A tryptophan on a short helix is the landmark of this site on the target, a phage protein from Bacteroidales. Around it lie acidic side chains, a hydrophobic loop and a strand bearing an arginine. The binder is an 88-residue helical miniprotein.

Target sequence: MSTIIRKQVNAFNWIEVNDFSKIINRKKYDTATAELLLWEYIDTEKSEIAEWGYHKAVFLFQKKNGEFFSYMVGFDSLHIDNFLLITRHQLTPLSENETKDFVEKYGDGEDYEKIFGEVEE

Starting binder: MNLNEKQEKVYEYIKEVFVAISLRDVRPKLPNVDEDAVEEFVEKPAEEMIRVYKELKKKGASKAEIRAAKAKKILEVRADAKKKFLGE

The predicted pose of the binder on its target:
């Protein structure tokens, strides 16, 4: 079964992200069976390749066994069939601390407390 | 071809774009296409494109001019990939 993720990255542009899986250290990481917890569009306007139209989005997933992983897609400003062209894929297993860092960077306090529980003021 | 560290990153990105668009056109009709062959195929047009990019940067070209050159090259790469891999 295909689990296609479609996200609007700005007022006029969409990405379509197909299923992606990878085996790392004999463990399977699969965006089709994991729960998407958080995603964010990252504007890369100051990099040399951003001048060429490169942008990225990051996704945080949790496997059914509780383990976390991030999935980054790079995409180009070029449209193909109403979606921007996906050019890069990077899946990275995350420790609990790396996941906390990810959510602090790309999410808000509500996202953090939903995933990890309430924190002191 | 002599590229500095930043130009090497641009060159690698250009190749990634050309591979992505070529596979997007080719793989639906040839699911078992040799991806190493596609990577080899894009090296020449990517070299051509980085040379154009270097000249545009030297002249102070706008982002729009760079994107137009990219779009033109993309059309050529798509046509050439279809010829090479699909016989079209």
């Amino acid at each position: 079964m295909s689990t296609i993720i479609r996200k609007q990255v700005n007022a006029f542009n969409w990405i379509e992200v197909n299923d992606f899986s990878k085996i790392i250290n004999r463990k399977k990481y699969d965006t089709a069976t994991a729960e998407l917890l958080l995603w964010e569009y990252i504007d890369t306007e100051k990099s040399e390749i951003a001048e060429w139209g490169y942008h990225k989005a990051v996704f945080l997933f949790q496997k059914k066994n509780g383990e976390f992983f991030s999935y980054m897609v790079g995409f180009d400003s070029l449209h193909i069939d109403n979606f921007l062209l996906i050019t890069r894929h990077q899946l990275t297993p995350l420790s609990e601390n790396e996941t906390k860092d990810f959510v602090e960077k790309y999410g808000d306090g509500e996202d953090y407390e939903k995933i990890f529980g309430e924190v002191e003021e | 071809m002599n590229l500095n560290e930043k130009q090497e990153k641009v060159y690698e990105y250009i190749k990634e774009v050309f591979v992505a668009i070529s596979l997007r056109d080719v793989r639906p009709k040839l699911p078992n296409v040799d991806e190493d062959a596609v990577e080899e195929f894009v090296e020449k047009p990517a070299e051509e494109m980085i040379r154009v990019y270097k000249e545009l940067k030297k002249k102070g070209a706008s982002k729009a001019e760079i994107r137009a050159a990219k779009a033109k090259k993309i059309l050529e790469v798509r046509a050439d990939a279809k010829k090479k891999f699909l016989g079209e």

At the start, the binder's Val10, Tyr13, Ile14, Met49, Tyr53 and Lys70 surround that tryptophan, Trp52. All structures here are predicted, and the binding outcomes are computed from them, not measured. Each variant edits the running best, initially the starting binder.

## Arg24Ser + Arg67Pro

The short version for Arg24Ser + Arg67Pro: likely much worse binding. The binder's Arg24, on helix 1, lies against target Ile80 and forms a salt bridge with Asp81, while Arg67 on helix 3 only grazes target Glu51. The variant cannot be placed reliably. Serine is probably too short to reach those partners, and proline may disrupt helix 3, so either edit could be responsible.

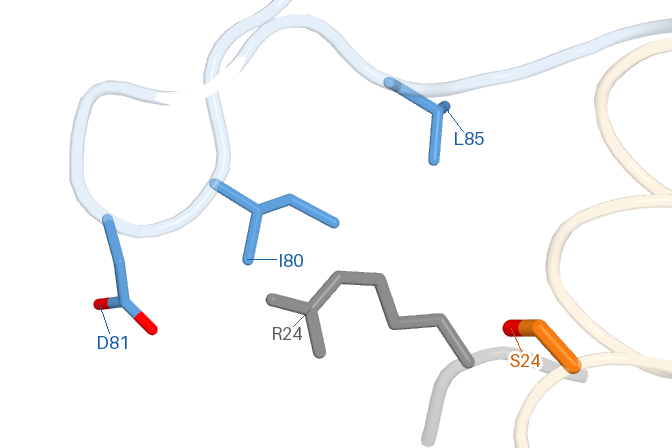
Arg24Ser, with the old side chain gray, the new one orange, and target Ile80, Asp81 and Leu85 blue. Here and below, any dashes link polar atoms that lie close in one sampled model; the discussion ignores those that don't recur across predictions.

## Ile14Leu + Ala20Lys

Predicted affinity following Ile14Leu + Ala20Lys falls far below the running best. On helix 1, Ile14 rests against target Trp52, and Ala20 against target Leu85 and Thr87. No dependable complex emerges. Lysine may not fit where alanine does, though leucine's different branching could also matter.

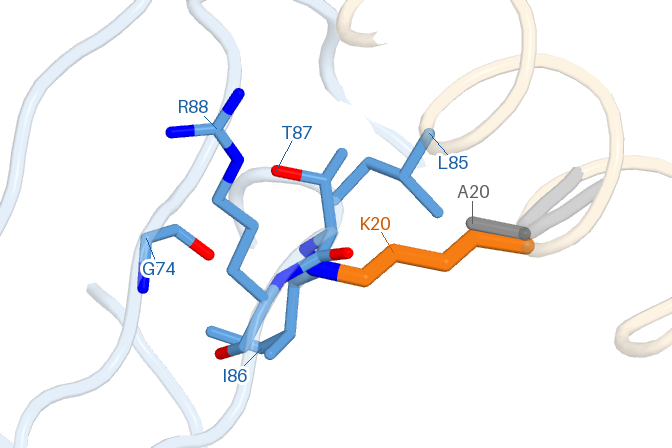
Ala20Lys, laid onto the earlier pose, near target Leu85, Thr87 and Arg88.

## Ala20Glu + Arg67Val

With Ala20Glu + Arg67Val, modelled binding deteriorates sharply, and the binder's placement is uncertain. Both charges have now fared badly at binder position 20, which suggests limited room beside target Leu85 and Thr87. Valine, a poor helix former, may add its own cost.

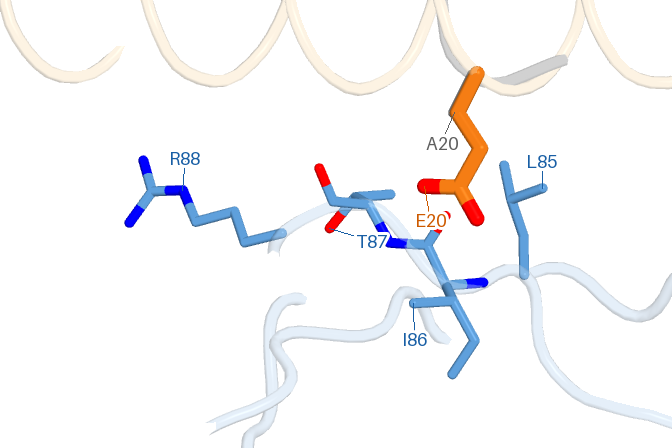
Ala20Glu, laid onto the earlier pose, near target Leu85, Thr87 and Arg88.

## Lys70Tyr

The Lys70Tyr variant's predicted affinity drops steeply. From helix 3, Lys70 lies along target Trp52, hydrogen-bonds to its backbone and pairs with target Asp76. The variant has no trustworthy pose, but a bulky, neutral ring presumably cannot replace a flexible chain with a positive tip.

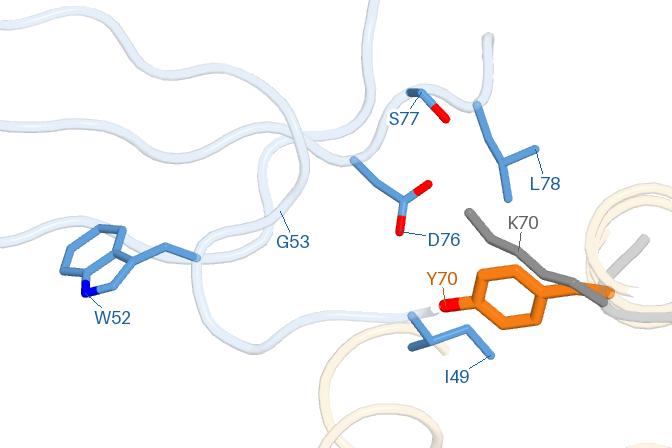
Lys70Tyr beside target Trp52, Asp76 and Leu78.

## Ile14Tyr + Ile74Trp

In brief, Ile14Tyr + Ile74Trp likely binds far worse. Ile14 meets target Trp52, and Ile74 on helix 3 meets target Leu78. Large aromatics could crowd either spot, though without a reliable complex that remains a guess.

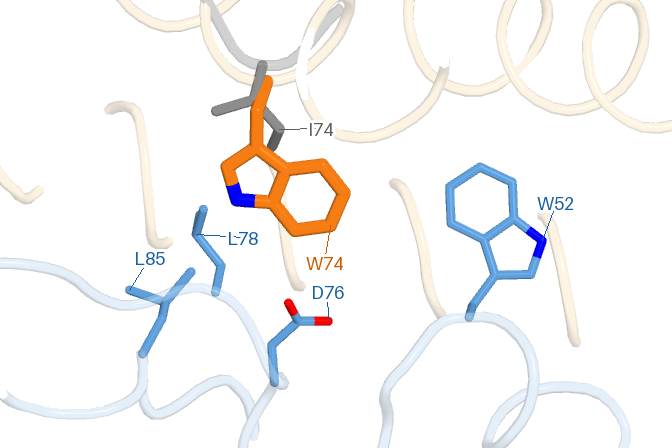
Ile74Trp, overlaid on the earlier pose, with target Trp52, Asp76, Leu78 and Leu85.

## Tyr13Asn

Computed affinity after Tyr13Asn decreases greatly. Tyr13, on helix 1, nestles among target Ile49, Trp52 and Tyr54 and hydrogen-bonds to Asp76. The variant finds no convincing placement. Asparagine can hydrogen-bond too, but probably lacks the reach and surface to fill this space.

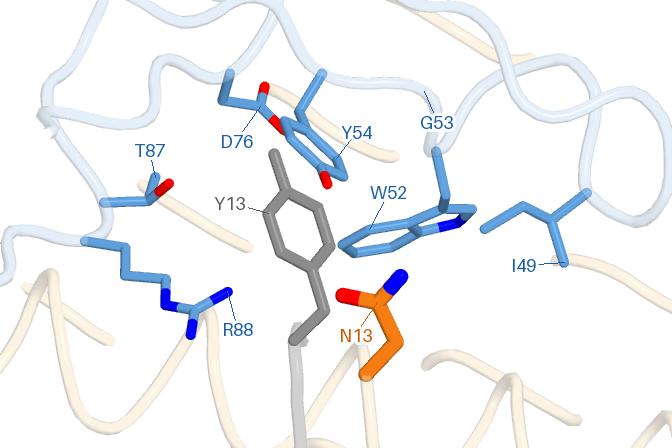
Tyr13Asn among target Ile49, Trp52, Tyr54 and Asp76.

## Ile21His + Lys57Arg

With Ile21His + Lys57Arg, predicted binding worsens severely, leaving no credible pose. Ile21 on helix 1 touches target Ile80 and Leu85, and Lys57 on helix 2 forms a salt bridge with target Glu51. Arginine preserves the charge, so a polar histidine on the hydrophobic patch is the likelier problem, but neither edit is tested alone.

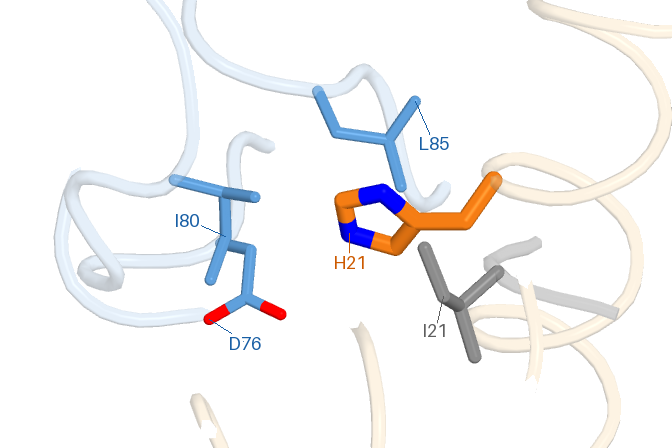
Ile21His near target Asp76, Ile80 and Leu85.

## Ile14Gly + Arg78Ile

The Ile14Gly + Arg78Ile variant's expected affinity is much lower, and its position on the target is unresolved. Glycine removes the side chain that meets target Trp52 and may loosen helix 1. Arg78 on helix 3 only brushes target Ile80, though its replacement could contribute.

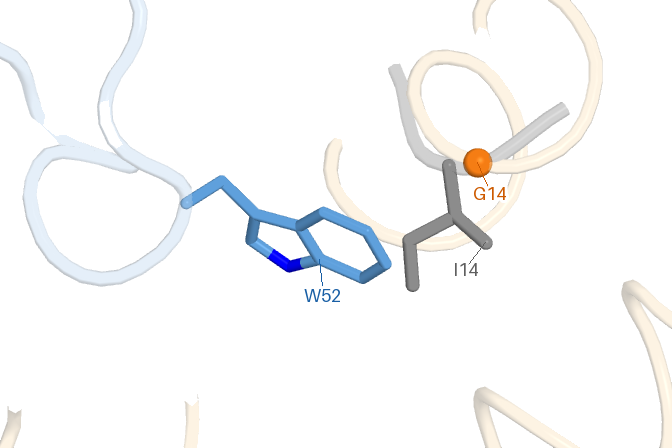
Ile14Gly beside target Trp52.

## Lys9Glu

The short version for Lys9Glu: likely better binding. On helix 1, the lysine hardly reaches target Ile49, whereas the glutamate settles against it. The binder's Tyr13 gains a hydrogen bond to the backbone of target Phe75, and its Val17 meets target Asp76, while its Tyr53 loses a hydrogen bond to target Glu51. Helix 1 may simply sit more snugly. This becomes the running best.

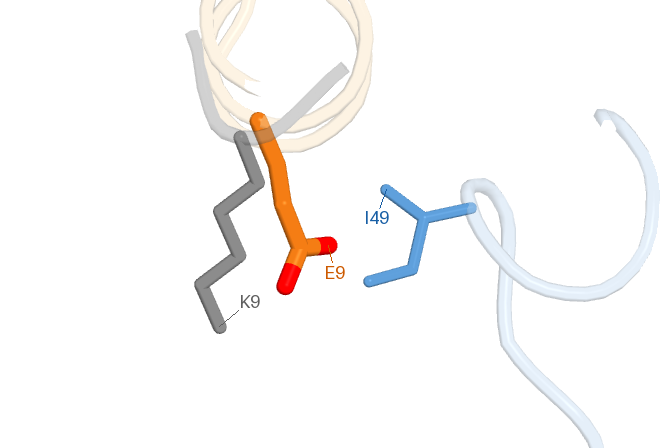
Lys9Glu beside target Ile49.

## Arg67Lys

Predicted affinity following Arg67Lys stays about level with the running best. Neither side chain holds a lasting target contact from this helix 3 position, and the charge is unchanged. The edit is not kept.

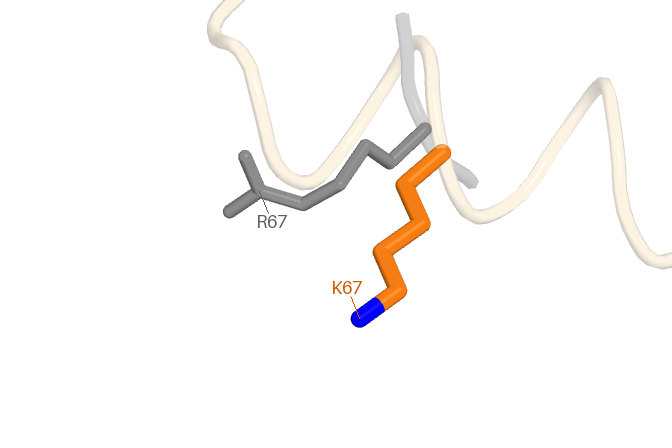
Arg67Lys, with no target residue close enough to draw.

## Lys6Asp + Lys54Leu

With Lys6Asp + Lys54Leu, modelled binding improves. Lys6 on helix 1 skims target Glu48, but the aspartate has no steady partner, nor does either residue at position 54 on helix 2. The recently gained contacts with target Phe75 and Asp76 disappear, so the contacts do not explain the gain. Both edits carry forward.

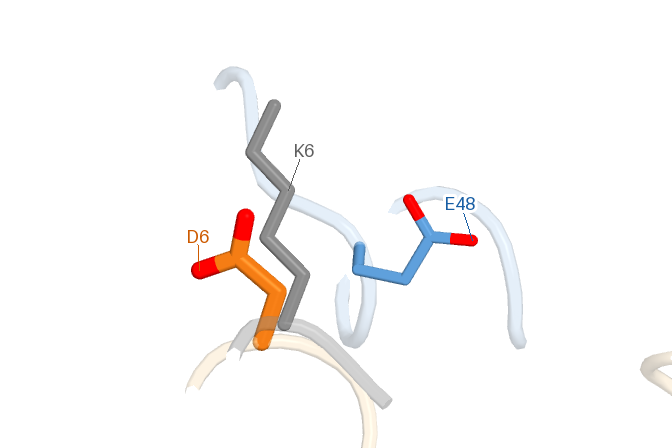
Lys6Asp near target Glu48.

## Ile50Met + Ala71Asp

The Ile50Met + Ala71Asp variant's computed affinity is roughly maintained. These positions, on helices 2 and 3, make no consistent target contact before or after. Elsewhere, binder Ile21 picks up target Leu78 while binder Arg24 loses its salt bridge to target Asp81, changes that may offset each other. The running best stays as it is.

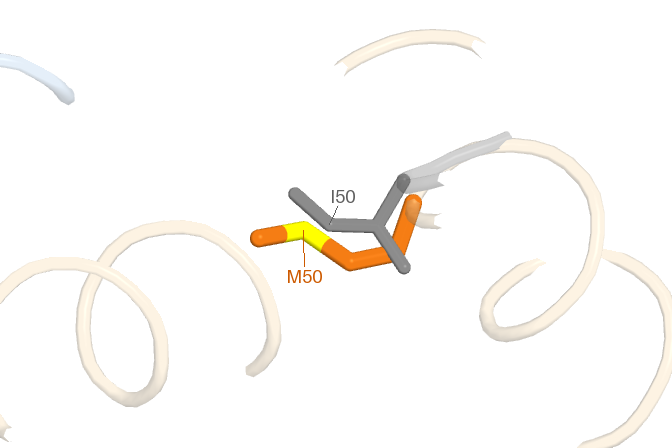
Ile50Met, with no target residue near enough to show.

## Tyr13Arg + Arg67Lys

In brief, Tyr13Arg + Arg67Lys likely binds much worse. In the running best, Tyr13 touches target Ile49, Trp52, Tyr54 and Thr87, with hydrogen bonds to Asp76 and Thr87. Arginine gives these up and lies against target Arg88, positive beside positive. Binder Lys70 also loses its bond to the target's Trp52 backbone. Since Arg67Lys alone changed little, the tyrosine's replacement is the probable cause.

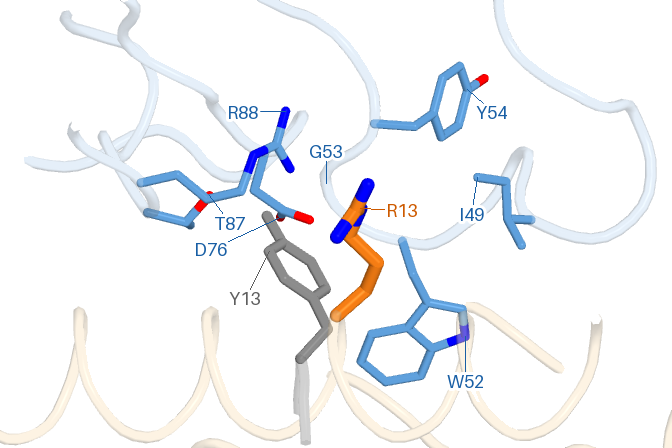
Tyr13Arg among target Trp52, Tyr54, Asp76, Thr87 and Arg88.

## Val10Asn + Ile74Phe

Expected affinity after Val10Asn + Ile74Phe decreases sharply. Val10 on helix 1, which by now rests on target Glu48, becomes an asparagine that hydrogen-bonds to target Trp52. The new Phe74 spreads from target Leu78 onto Ile80 and Leu85. However, binder Tyr13 lets go of target Thr87, and binder Lys57 loses a salt bridge to target Glu48. The added contacts may come at the price of shifting more valuable ones.

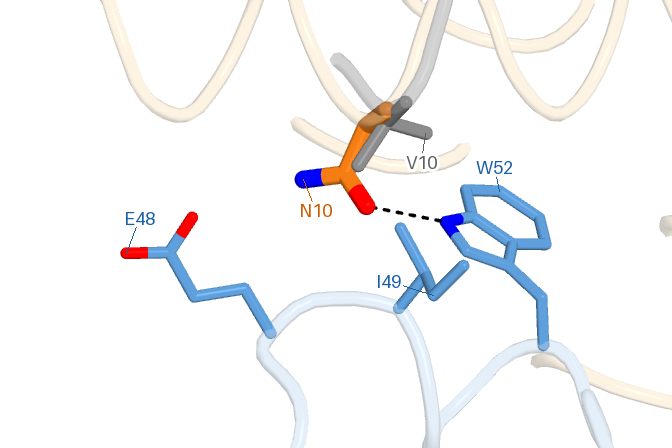
Val10Asn near target Glu48, Ile49 and Trp52.

## Val10Ala + Val17Lys

With Val10Ala + Val17Lys, predicted binding deteriorates badly, and no reliable complex appears. Val17 on helix 1 sits just within reach of target Trp52, Asp76, Leu85 and Thr87, so lysine may force a long, charged chain into a confined space. Alanine also offers less surface to target Glu48.

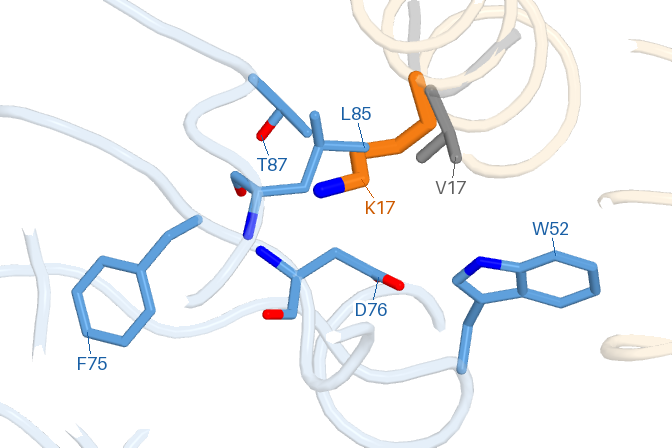
Val17Lys, overlaid on the earlier pose, with target Trp52, Asp76, Leu85 and Thr87.

## Ala71Asp + Ile74Leu

The Ala71Asp + Ile74Leu variant's predicted affinity increases. On helix 3, Leu74 keeps the hydrophobic contact with target Leu78, and Asp71 has no stable partner. Binder Val17 regains target Asp76, binder Asp6 meets target Glu48 despite their like charges, and binder Glu16 packs less against target Arg88. Ala71Asp appeared earlier in a neutral pair, which hints that leucine fits better, though no variant isolates it. Both edits are kept.

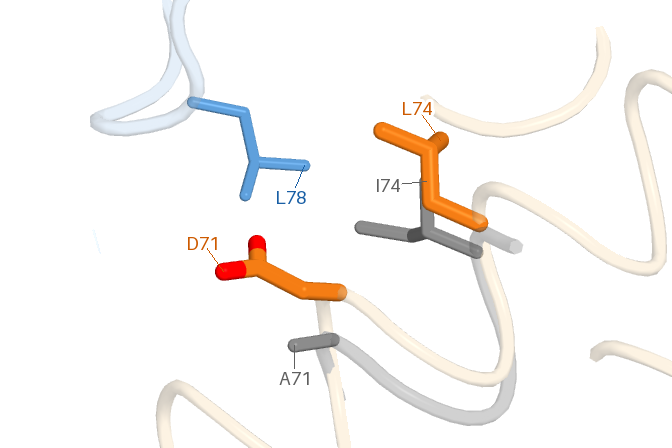
Ile74Leu and Ala71Asp, with target Leu78.

## Tyr13Arg + Arg67Lys again

The short version for Tyr13Arg + Arg67Lys on the updated running best: likely far worse binding. This time Arg13 stays against target Trp52 and Tyr54, but it still lacks the tyrosine's hydrogen bonds and sits near target Arg88. Binder Lys70 trades its bond to the target's Trp52 backbone for a salt bridge with Asp76. Keeping part of the packing is apparently not enough.

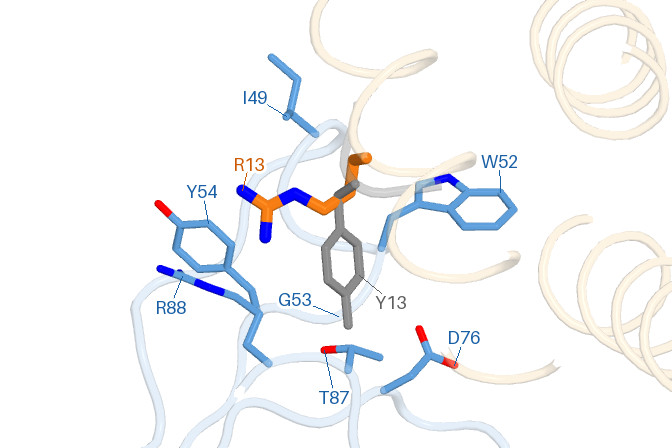
Tyr13Arg with target Trp52, Tyr54, Asp76 and Arg88.

## What the target wants

The best design carries Lys6Asp + Lys9Glu + Lys54Leu + Ala71Asp + Ile74Leu and is predicted to bind far better than the start, with a confidently modelled interface.

Final binder: MNLNEDQEEVYEYIKEVFVAISLRDVRPKLPNVDEDAVEEFVEKPAEEMIRVYLELKKKGASKAEIRAAKDKKLLEVRADAKKKFLGE

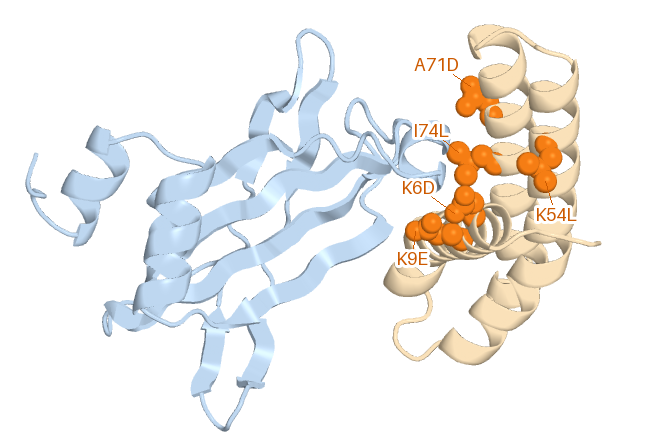
The final complex, with the target pale blue, the binder pale orange and the side chains that differ from the start as orange spheres.

The predictions most clearly favor keeping the binder's Tyr13 and Lys70, each costly to replace on its own. The tyrosine combines ring packing around target Trp52 with hydrogen bonds to Asp76 and Thr87, while the lysine reaches the tryptophan's backbone. Binder Ile14, Met49 and Tyr53 complete that hydrophobic enclosure.

Paired edits suggest, less firmly, that the binder needs compact side chains at 17 and 20, and aliphatic ones at 21 and 74 facing target Ile80 and Leu78. Around the rim, the model pairs binder Glu16 with target Arg88, binder Arg24 with target Asp81, and binder Lys57 with target Glu48 and Glu51. Glutamate is favored over lysine at binder position 9, beside target Ile49.

The predictions disfavor arginine or asparagine at binder position 13 and tyrosine at 70. More tentatively, they argue against long charged residues at 17 or 20, aromatics at 74 and replacing Ile14. They favor preserving the core around the target's tryptophan and making peripheral or conservative edits.